# A nanobody against a winged helix-turn-helix domain

The surface this nanobody covers is mostly helical, with small glycine and serine residues lying among leucines and aromatic rings, and strands along one edge. It belongs to an ArnR1-like winged helix-turn-helix domain-containing protein from Candidatus Methanomassiliicoccus intestinalis.

Target: MTETYFDRLVKDVLLVINNHPGCCSYTDLLDYAGSKNISEGGLGSVLSHLSLMEFVTVSEKTVYKITAKGTMHLRKCRALPDNQTKLDFLEGL

Starting binder: EVQLQASGGGFVQPGGSLRLSCAASGSTPLPNAVGWFRQAPGKEREFVSAIIEFGGVYSYYADSVKGRFTISRDNSKNTVYLQMNSLRAEDTATYYCAPLNPFLPGGRYSYWGQGTQVTVSS

Modelled complex:
């Protein structure tokens, strides 16, 4: 199956959440989206997808946390962590 | 924020069907991500179905309605539909549609409008 742009964004955002366990807020994700020229509306669609698929949970303080289903999805996508994105995220926070 | 209006509810017998419509007021384009929610008397509002259009079309269903309900979008009519088949008494509720927000299912920030009543009774 050919990966769509949306599927790539979903994978990338989910990986960011995975690589920032317990402390990936909506504000952090907005900053990430800005750095990749993703609109706030586009980020909203991706985050809604992640929640609807139960790949993430969101707290009352808008902190996102990956679930077991989310990590399984990353493995099924054959997603290798983007080491540069992981390093950039850790250094940028 | 775009306000959406649900319509098409009614009274139906168990096993029957209804199609709900969700439209934006005027000529405002529908948002890419639209959800259906319902609230029965004395219960919390719950997620029913959603559709996201982003390069492709992605449809989502609560387990309780999967296989019985079908969400669709017709851009030429600027409308999202919820086809409800094999209706049961537990489907009785006021149904609302709204733009999805990133805080699903815990979001309470969207204006819900009046909704449309679906009543399933013998």
């Amino acid at each position: 199956m050919t990966e769509t742009y949306f599927d790539r964004l979903v994978k990338d955002v989910l990986l960011v959440i995975n690589n920032h366990p317990g402390c990936c807020s909506y504000t952090d994700l907005l900053d990430y989206a800005g750095s990749k020229n993703i609109s706030e509306g586009g980020l909203g669609s991706v985050l809604s997808h992640l929640s609807l698929m139960e790949f993430v949970t969101v707290s009352e303080k808008t902190v996102y946390k990956i679930t077991a289903k989310g990590t399984m999805h990353l493995r099924k996508c054959r997603a290798l962590p983007d080491n540069q994105t992981k390093l950039d995220f850790l250094e940028g926070l | 924020e775009v306000q959406l209006q649900a319509s098409g509810g009614g009274f139906v017998q168990p096993g029957g069907s209804l199609r709900l419509s969700c439209a934006a007021s005027g000529s405002t384009p529908l948002p890419n991500a639209v959800g259906w929610f319902r609230q029965a008397p004395g219960k919390e509002r719950e997620f029913v179905s959603a559709i996201i259009e982003f390069g492709g079309v992605y449809s989502y269903y609560a387990d309780s309605v999967k296989g019985r309900f079908t969400i669709s979008r017709d851009n030429s009519k600027n409308t999202v539909y919820l086809q409800m088949n094999s209706l049961r008494a537990e489907d009785t509720a006021t149904y609302y549609c709204a733009p999805l927000n990133p805080f699903l299912p815990g979001g309470r920030y969207s204006y819900w409008g009046q909704g449309t009543q679906v009543t399933v009774s013998s």

Nothing here is measured; every structure and outcome is a computed prediction. Numbering is sequential along each chain and follows no antibody scheme. Each trial modifies, and is compared with, the best design so far, called the parent sequence.

## CDR2 and the target's helices

Binder Tyr58 hydrogen-bonds to target Thr4 and rests against target Phe6. In which direction does Tyr58Leu shift affinity?

Result: Downward; predicted affinity drops. Leucine still reaches Phe6 but cannot make the hydrogen bond, and its branched shape may suit that ring less well.

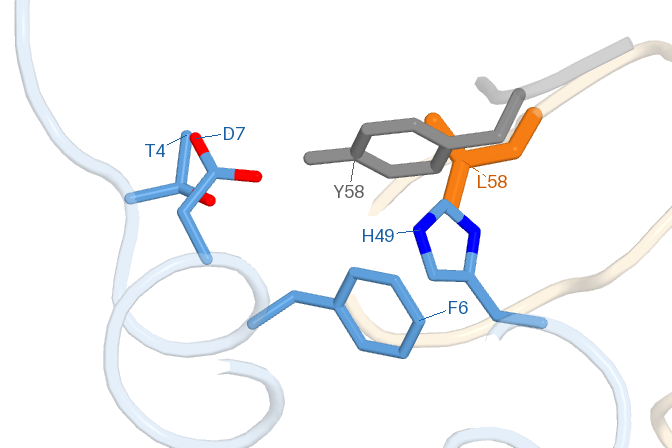
Tyr58Leu, with the old side chain gray, the new one orange, and target Thr4, Phe6, Asp7 and His49 blue. Here and below, any dashes link polar atoms that lie close in one sampled model; the description keeps to bonds found in a majority of the models.

How does Tyr58Ile, at the same site, alter the interaction?

Result: The modelled interaction is diminished. Isoleucine likewise keeps target Phe6 and loses Thr4, and a new backbone hydrogen bond between binder Glu53 and target Ser45 apparently cannot compensate.

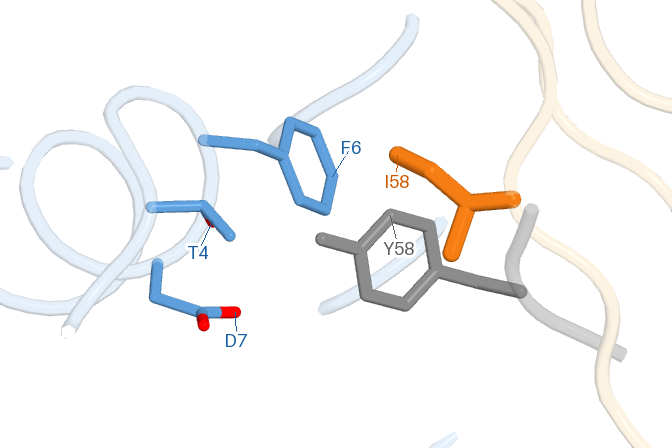
Tyr58Ile beside target Thr4, Phe6 and Asp7.

Binder Ala50 only grazes target Leu52. What does Ala50Pro do to affinity?

Result: It lowers predicted affinity sharply, leaving no reliable binding arrangement. Proline restricts the backbone and removes its amide hydrogen, which may distort the base of CDR2.

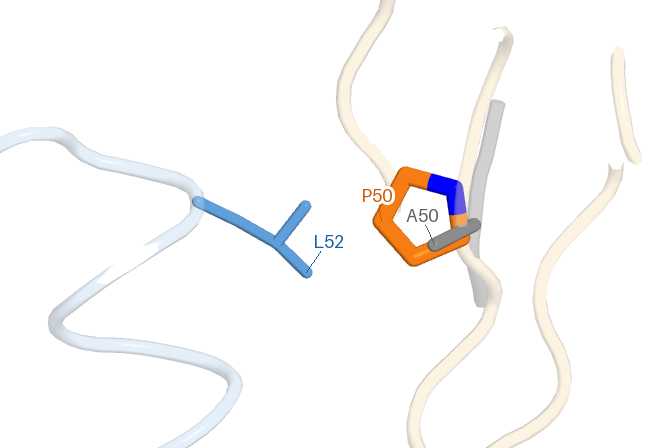
Ala50Pro near target Leu52, overlaid on the parent's pose.

Binder Phe54 nestles among target Tyr5, Phe6, Leu9, Gly42 and Ser45, while binder Tyr58 meets Thr4 and Phe6. Is the effect of Phe54Val + Tyr58Phe positive, negative or null?

Result: Strongly negative in the prediction, with the binder's placement uncertain. Losing the ring at 54, the hydroxyl at 58, or both could be responsible.

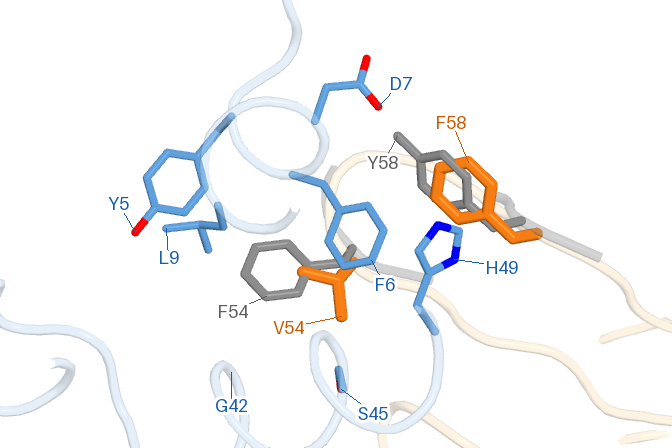
Phe54Val + Tyr58Phe among target residues including Tyr5, Phe6, Leu9 and Ser45.

## The CDR loops across the helical face

In CDR3, binder Phe103 lies against target Tyr26 and Thr62. Should we expect Ala50Val + Phe103Leu, which also alters the alanine beside target Leu52, to leave binding intact?

Result: No, predicted binding changes greatly for the worse, and no trustworthy complex emerges. Valine may crowd its site or leucine may replace the ring poorly; the pair cannot tell us which.

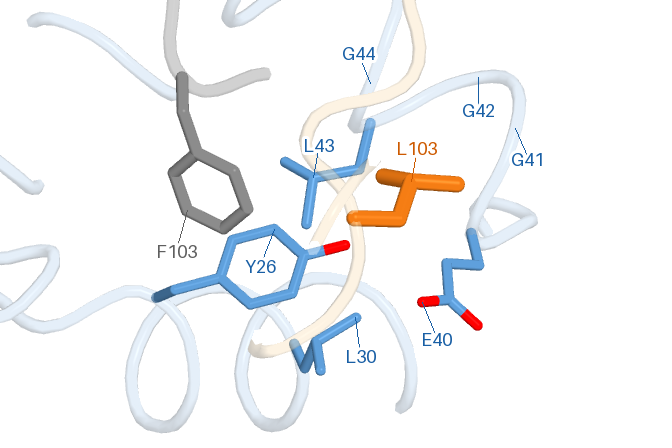
Phe103Leu overlaid on the parent's pose, near target Tyr26, Leu30 and Glu40.

Binder Leu100 touches target Ser48. Binder Pro102 fits against target Tyr26, Gly44 and Leu47, with a backbone hydrogen bond to Tyr64. Could Leu100Ile + Pro102Leu give a tighter hold?

Result: No, the computed hold is looser. Ile100 keeps its contact, but Leu102 finds no steady partner. The binder shifts, separating its Phe103 from target Tyr26 and breaking its hydrogen bond to target Thr4. Proline may help shape this loop, though neither substitution is tested alone.

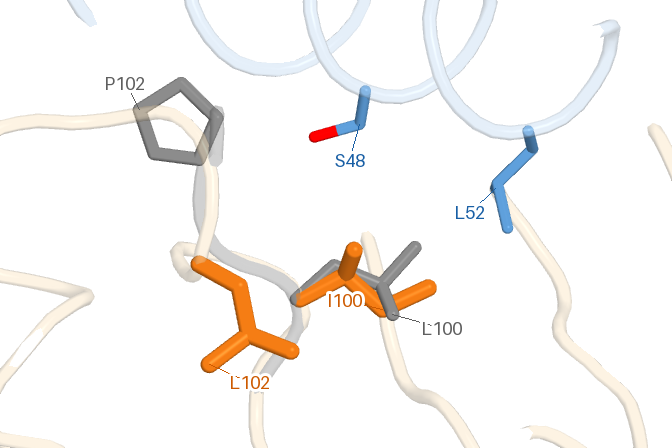
Leu100Ile + Pro102Leu near target Ser48 and Leu52, with the parent overlaid.

Binder Ile52, in CDR2, sits on target Ser48 and His49. Which way does Ile52Asp move affinity?

Result: Steeply downward, by prediction, with no dependable pose. Burying a charge where a hydrophobic side chain fits is probably costly.

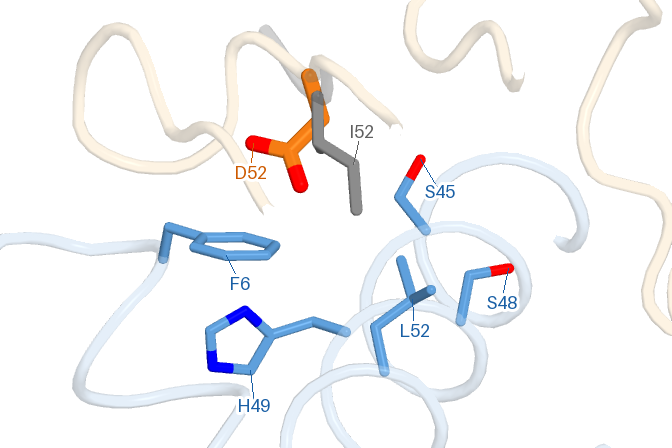
Ile52Asp overlaid on the parent's pose, near target Ser45, Ser48 and His49.

How does Ala50Val + Ile52Leu, facing target Leu52, Ser48 and His49, alter the interaction?

Result: The predicted interaction is greatly diminished, and the binder cannot be placed reliably. Both substitutions remain hydrophobic, suggesting a problem of shape at one site or both.

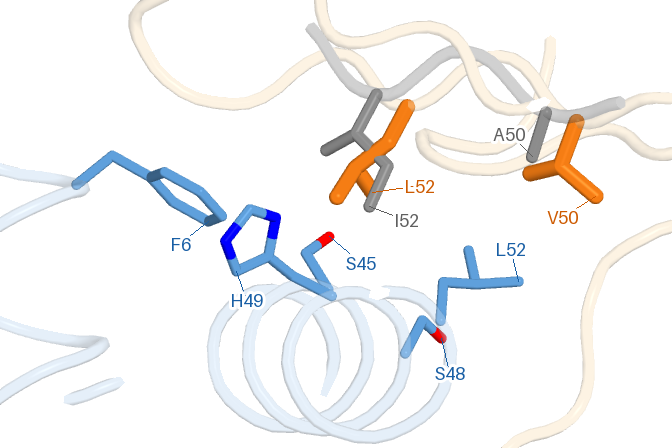
Ala50Val + Ile52Leu facing target Ser48, His49 and Leu52.

In CDR1, binder Ala33 just brushes target Ser45. What does Ala33Val do to affinity?

Result: It leaves predicted affinity about unchanged, so the parent sequence stays. Valine reaches target Ser45 and Ser48, and the binder shifts. Its Phe103 gains target Ser51 and Val58 and takes over Pro102's backbone bond to target Tyr64, while CDR3 gives up contacts with target Leu47 and Ser48. Gains and losses seem to cancel.

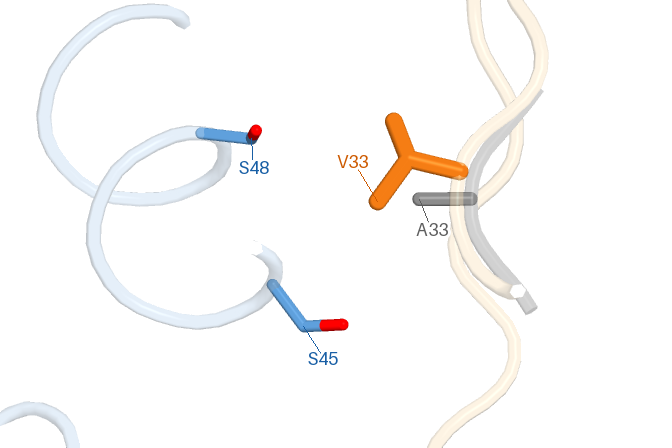
Ala33Val beside target Ser45 and Ser48.

## The flanks around target Phe6 and Tyr26

Recall that binder Tyr58 meets target Thr4 and Phe6, and binder Phe103 meets target Tyr26 and Thr62. Is the effect of Tyr58Val + Phe103Ser positive, negative or null?

Result: Negative, as modelled. Valine has no lasting contact and serine retains only Tyr26, so both may be too short.

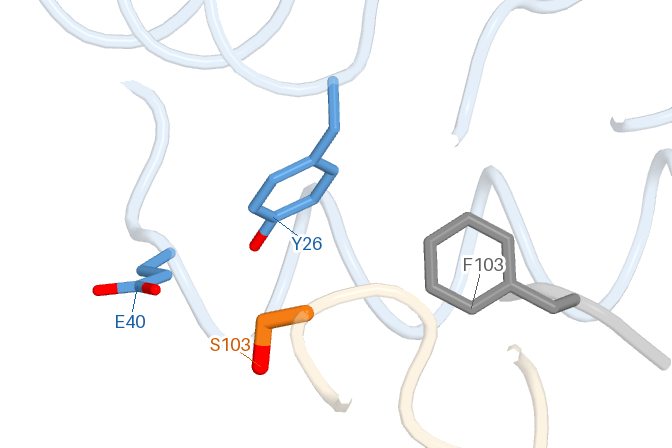
Phe103Ser near target Tyr26 and Glu40, with the parent overlaid.

Should we expect Tyr58Thr, which exchanges one hydroxyl-bearing side chain for another, to leave binding intact?

Result: No, predicted binding changes for the worse. Threonine loses target Thr4 and Phe6 and merely skims His49. A hydroxyl without the reach appears insufficient.

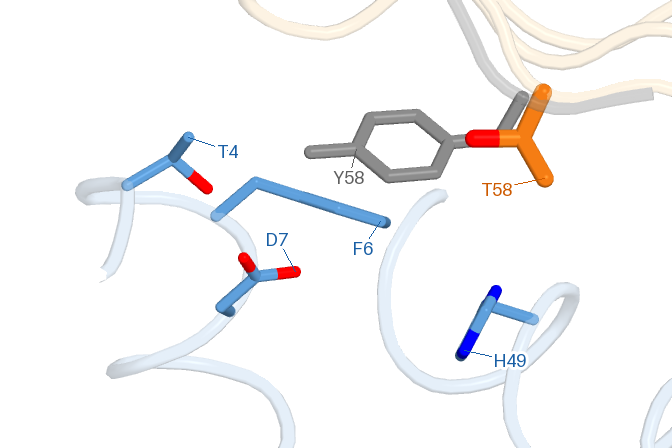
Tyr58Thr with target Thr4, Phe6, Asp7 and His49.

Could Tyr58Met, offering those same partners a long, flexible side chain, tighten the hold?

Result: No, a looser hold is predicted. Methionine touches target Phe6 but lacks the bond to Thr4. The site may prefer a flat, polar ring.

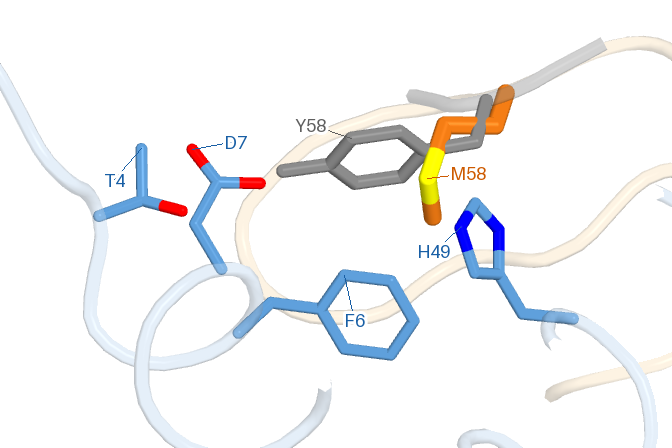
Tyr58Met with target Thr4, Phe6, Asp7 and His49.

Binder Phe54 occupies the patch around target Tyr5, Phe6 and Leu9, and binder Phe103 the one at Tyr26 and Thr62. In which direction does Phe54Tyr + Phe103Arg shift affinity?

Result: Upward; predicted affinity rises, and this becomes the parent sequence. Tyr54 keeps the old contacts except Leu9. Arg103 preserves the packing and adds a salt bridge to target Glu40. Binder Asn32 now hydrogen-bonds to target Ser45, and binder Pro105 meets target Val58. Adding polar groups while retaining bulk may help, but neither substitution can be credited alone.

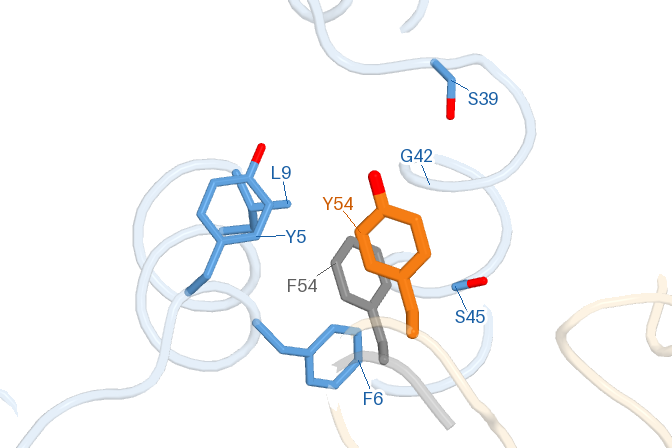
Phe54Tyr among target Tyr5, Phe6, Leu9, Ser39, Gly42 and Ser45.

## The central helix and neighbouring strands

Binder Ile52 now covers target Ser45, Ser48 and His49. How does Ile52Ala alter the interaction?

Result: The computed interaction is greatly diminished. Alanine makes no steady contact, and the binder slips: its Asn32, Ala50 and Tyr54 lose target Ser45, Leu52 and Gly42 respectively, although its Tyr58 gains target Asp7 and His49. Isoleucine's bulk probably seats the surrounding loops.

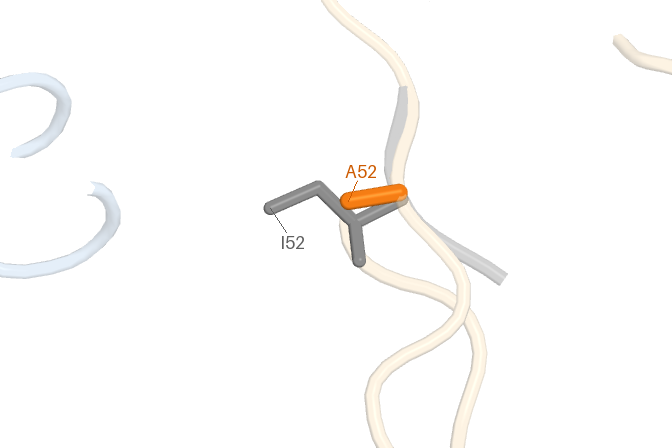
Ile52Ala in close-up, with the parent overlaid.

Binder Gly106, in CDR3, has no regular partner on the target. What does Gly106Ile do to affinity?

Result: It raises predicted affinity and joins the parent sequence. Isoleucine lies against target Ser51 and Leu52, plausibly covering surface that glycine leaves bare. Binder Arg103 gains a backbone hydrogen bond to target Thr62, and binder Leu104 and Arg108 settle against target Glu60, though binder Asn32 loses its bond to target Ser45.

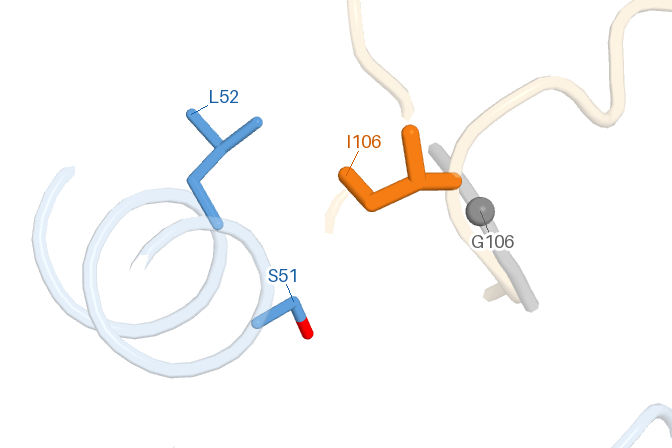
Gly106Ile beside target Ser51 and Leu52.

In this parent sequence, Tyr58 touches target Phe6 without bonding to Thr4, and binder Arg108 forms a salt bridge with target Glu60. Is the effect of Tyr58His + Arg108Lys positive, negative or null?

Result: Positive in the prediction, and both substitutions are carried forward. Histidine keeps a polar ring against Phe6, lysine has no persistent contact, and binder Asn32 regains its bond to target Ser45. With a salt bridge lost, the contacts do not readily explain the gain.

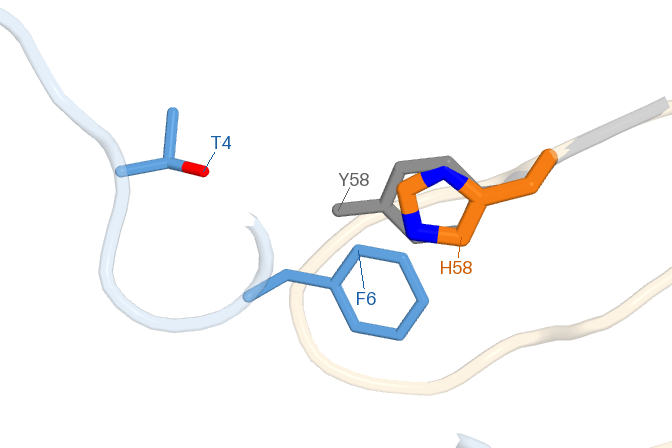
Tyr58His beside target Thr4 and Phe6.

Binder His58 rests on target Phe6, while binder Pro102 touches target Gly44 and Leu47 and makes a backbone bond to Tyr64. Should we expect His58Tyr + Pro102Ile to leave binding intact?

Result: No, predicted binding worsens. Those contacts survive, Ile102 adds target Tyr26 and Ser48, and binder Ile52 reaches target Leu52, but binder Leu104 leaves target Glu60. Extra contact need not mean a better fit; losing proline's rigidity or the histidine may outweigh it.

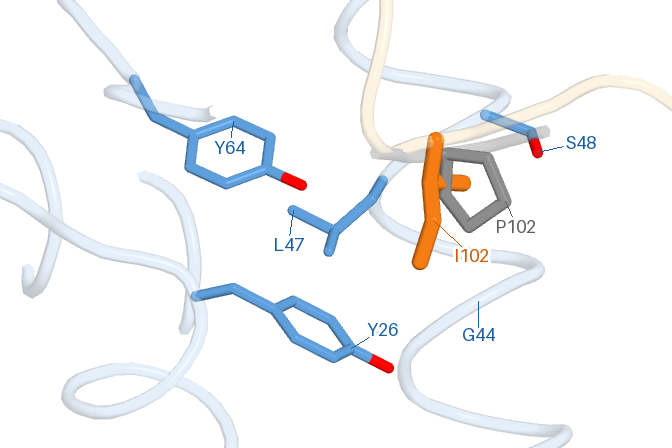
Pro102Ile among target Tyr26, Gly44, Leu47, Ser48 and Tyr64.

## The whole interface

The best design carries Phe54Tyr + Tyr58His + Phe103Arg + Gly106Ile + Arg108Lys. It is predicted to bind far better than the starting binder, with a confidently modelled interface.

Final binder: EVQLQASGGGFVQPGGSLRLSCAASGSTPLPNAVGWFRQAPGKEREFVSAIIEYGGVHSYYADSVKGRFTISRDNSKNTVYLQMNSLRAEDTATYYCAPLNPRLPIGKYSYWGQGTQVTVSS

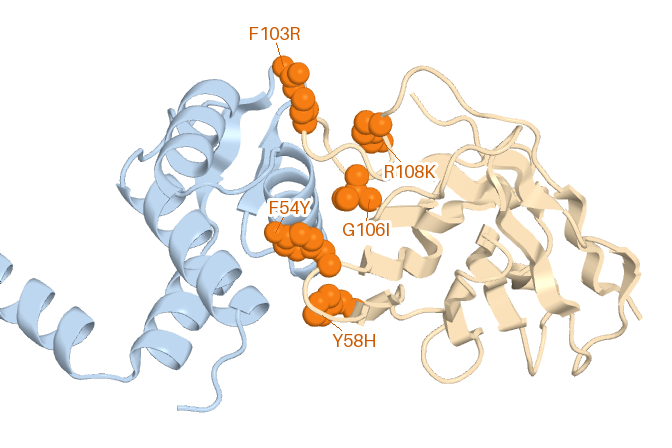
The final complex, with the target pale blue, the binder pale orange and the substituted side chains as orange spheres.

What, then, does this target want? On the central helix, the predictions favor isoleucine at binder positions 52 and 106, with a small alanine at 50. The binder's framework supports them: Phe47 and Tyr60 cover target Leu52, and Tyr60 hydrogen-bonds to target His49.

Around target Phe6, the predictions favor rings at binder positions 54 and 58, here tyrosine and histidine. Toward the strands, they favor proline at binder position 102 and a long side chain such as arginine at 103, with backbone hydrogen bonds to target Tyr64 and Thr62. The choices at 54, 102, 103 and 108, and histidine at 58, rest on paired substitutions and are less certain.

The predictions argue against shrinking or charging binder Ile52, placing proline at 50, or using non-aromatic side chains at 58. On paired evidence alone, they also discourage valine at 50 or 54 and replacing Pro102.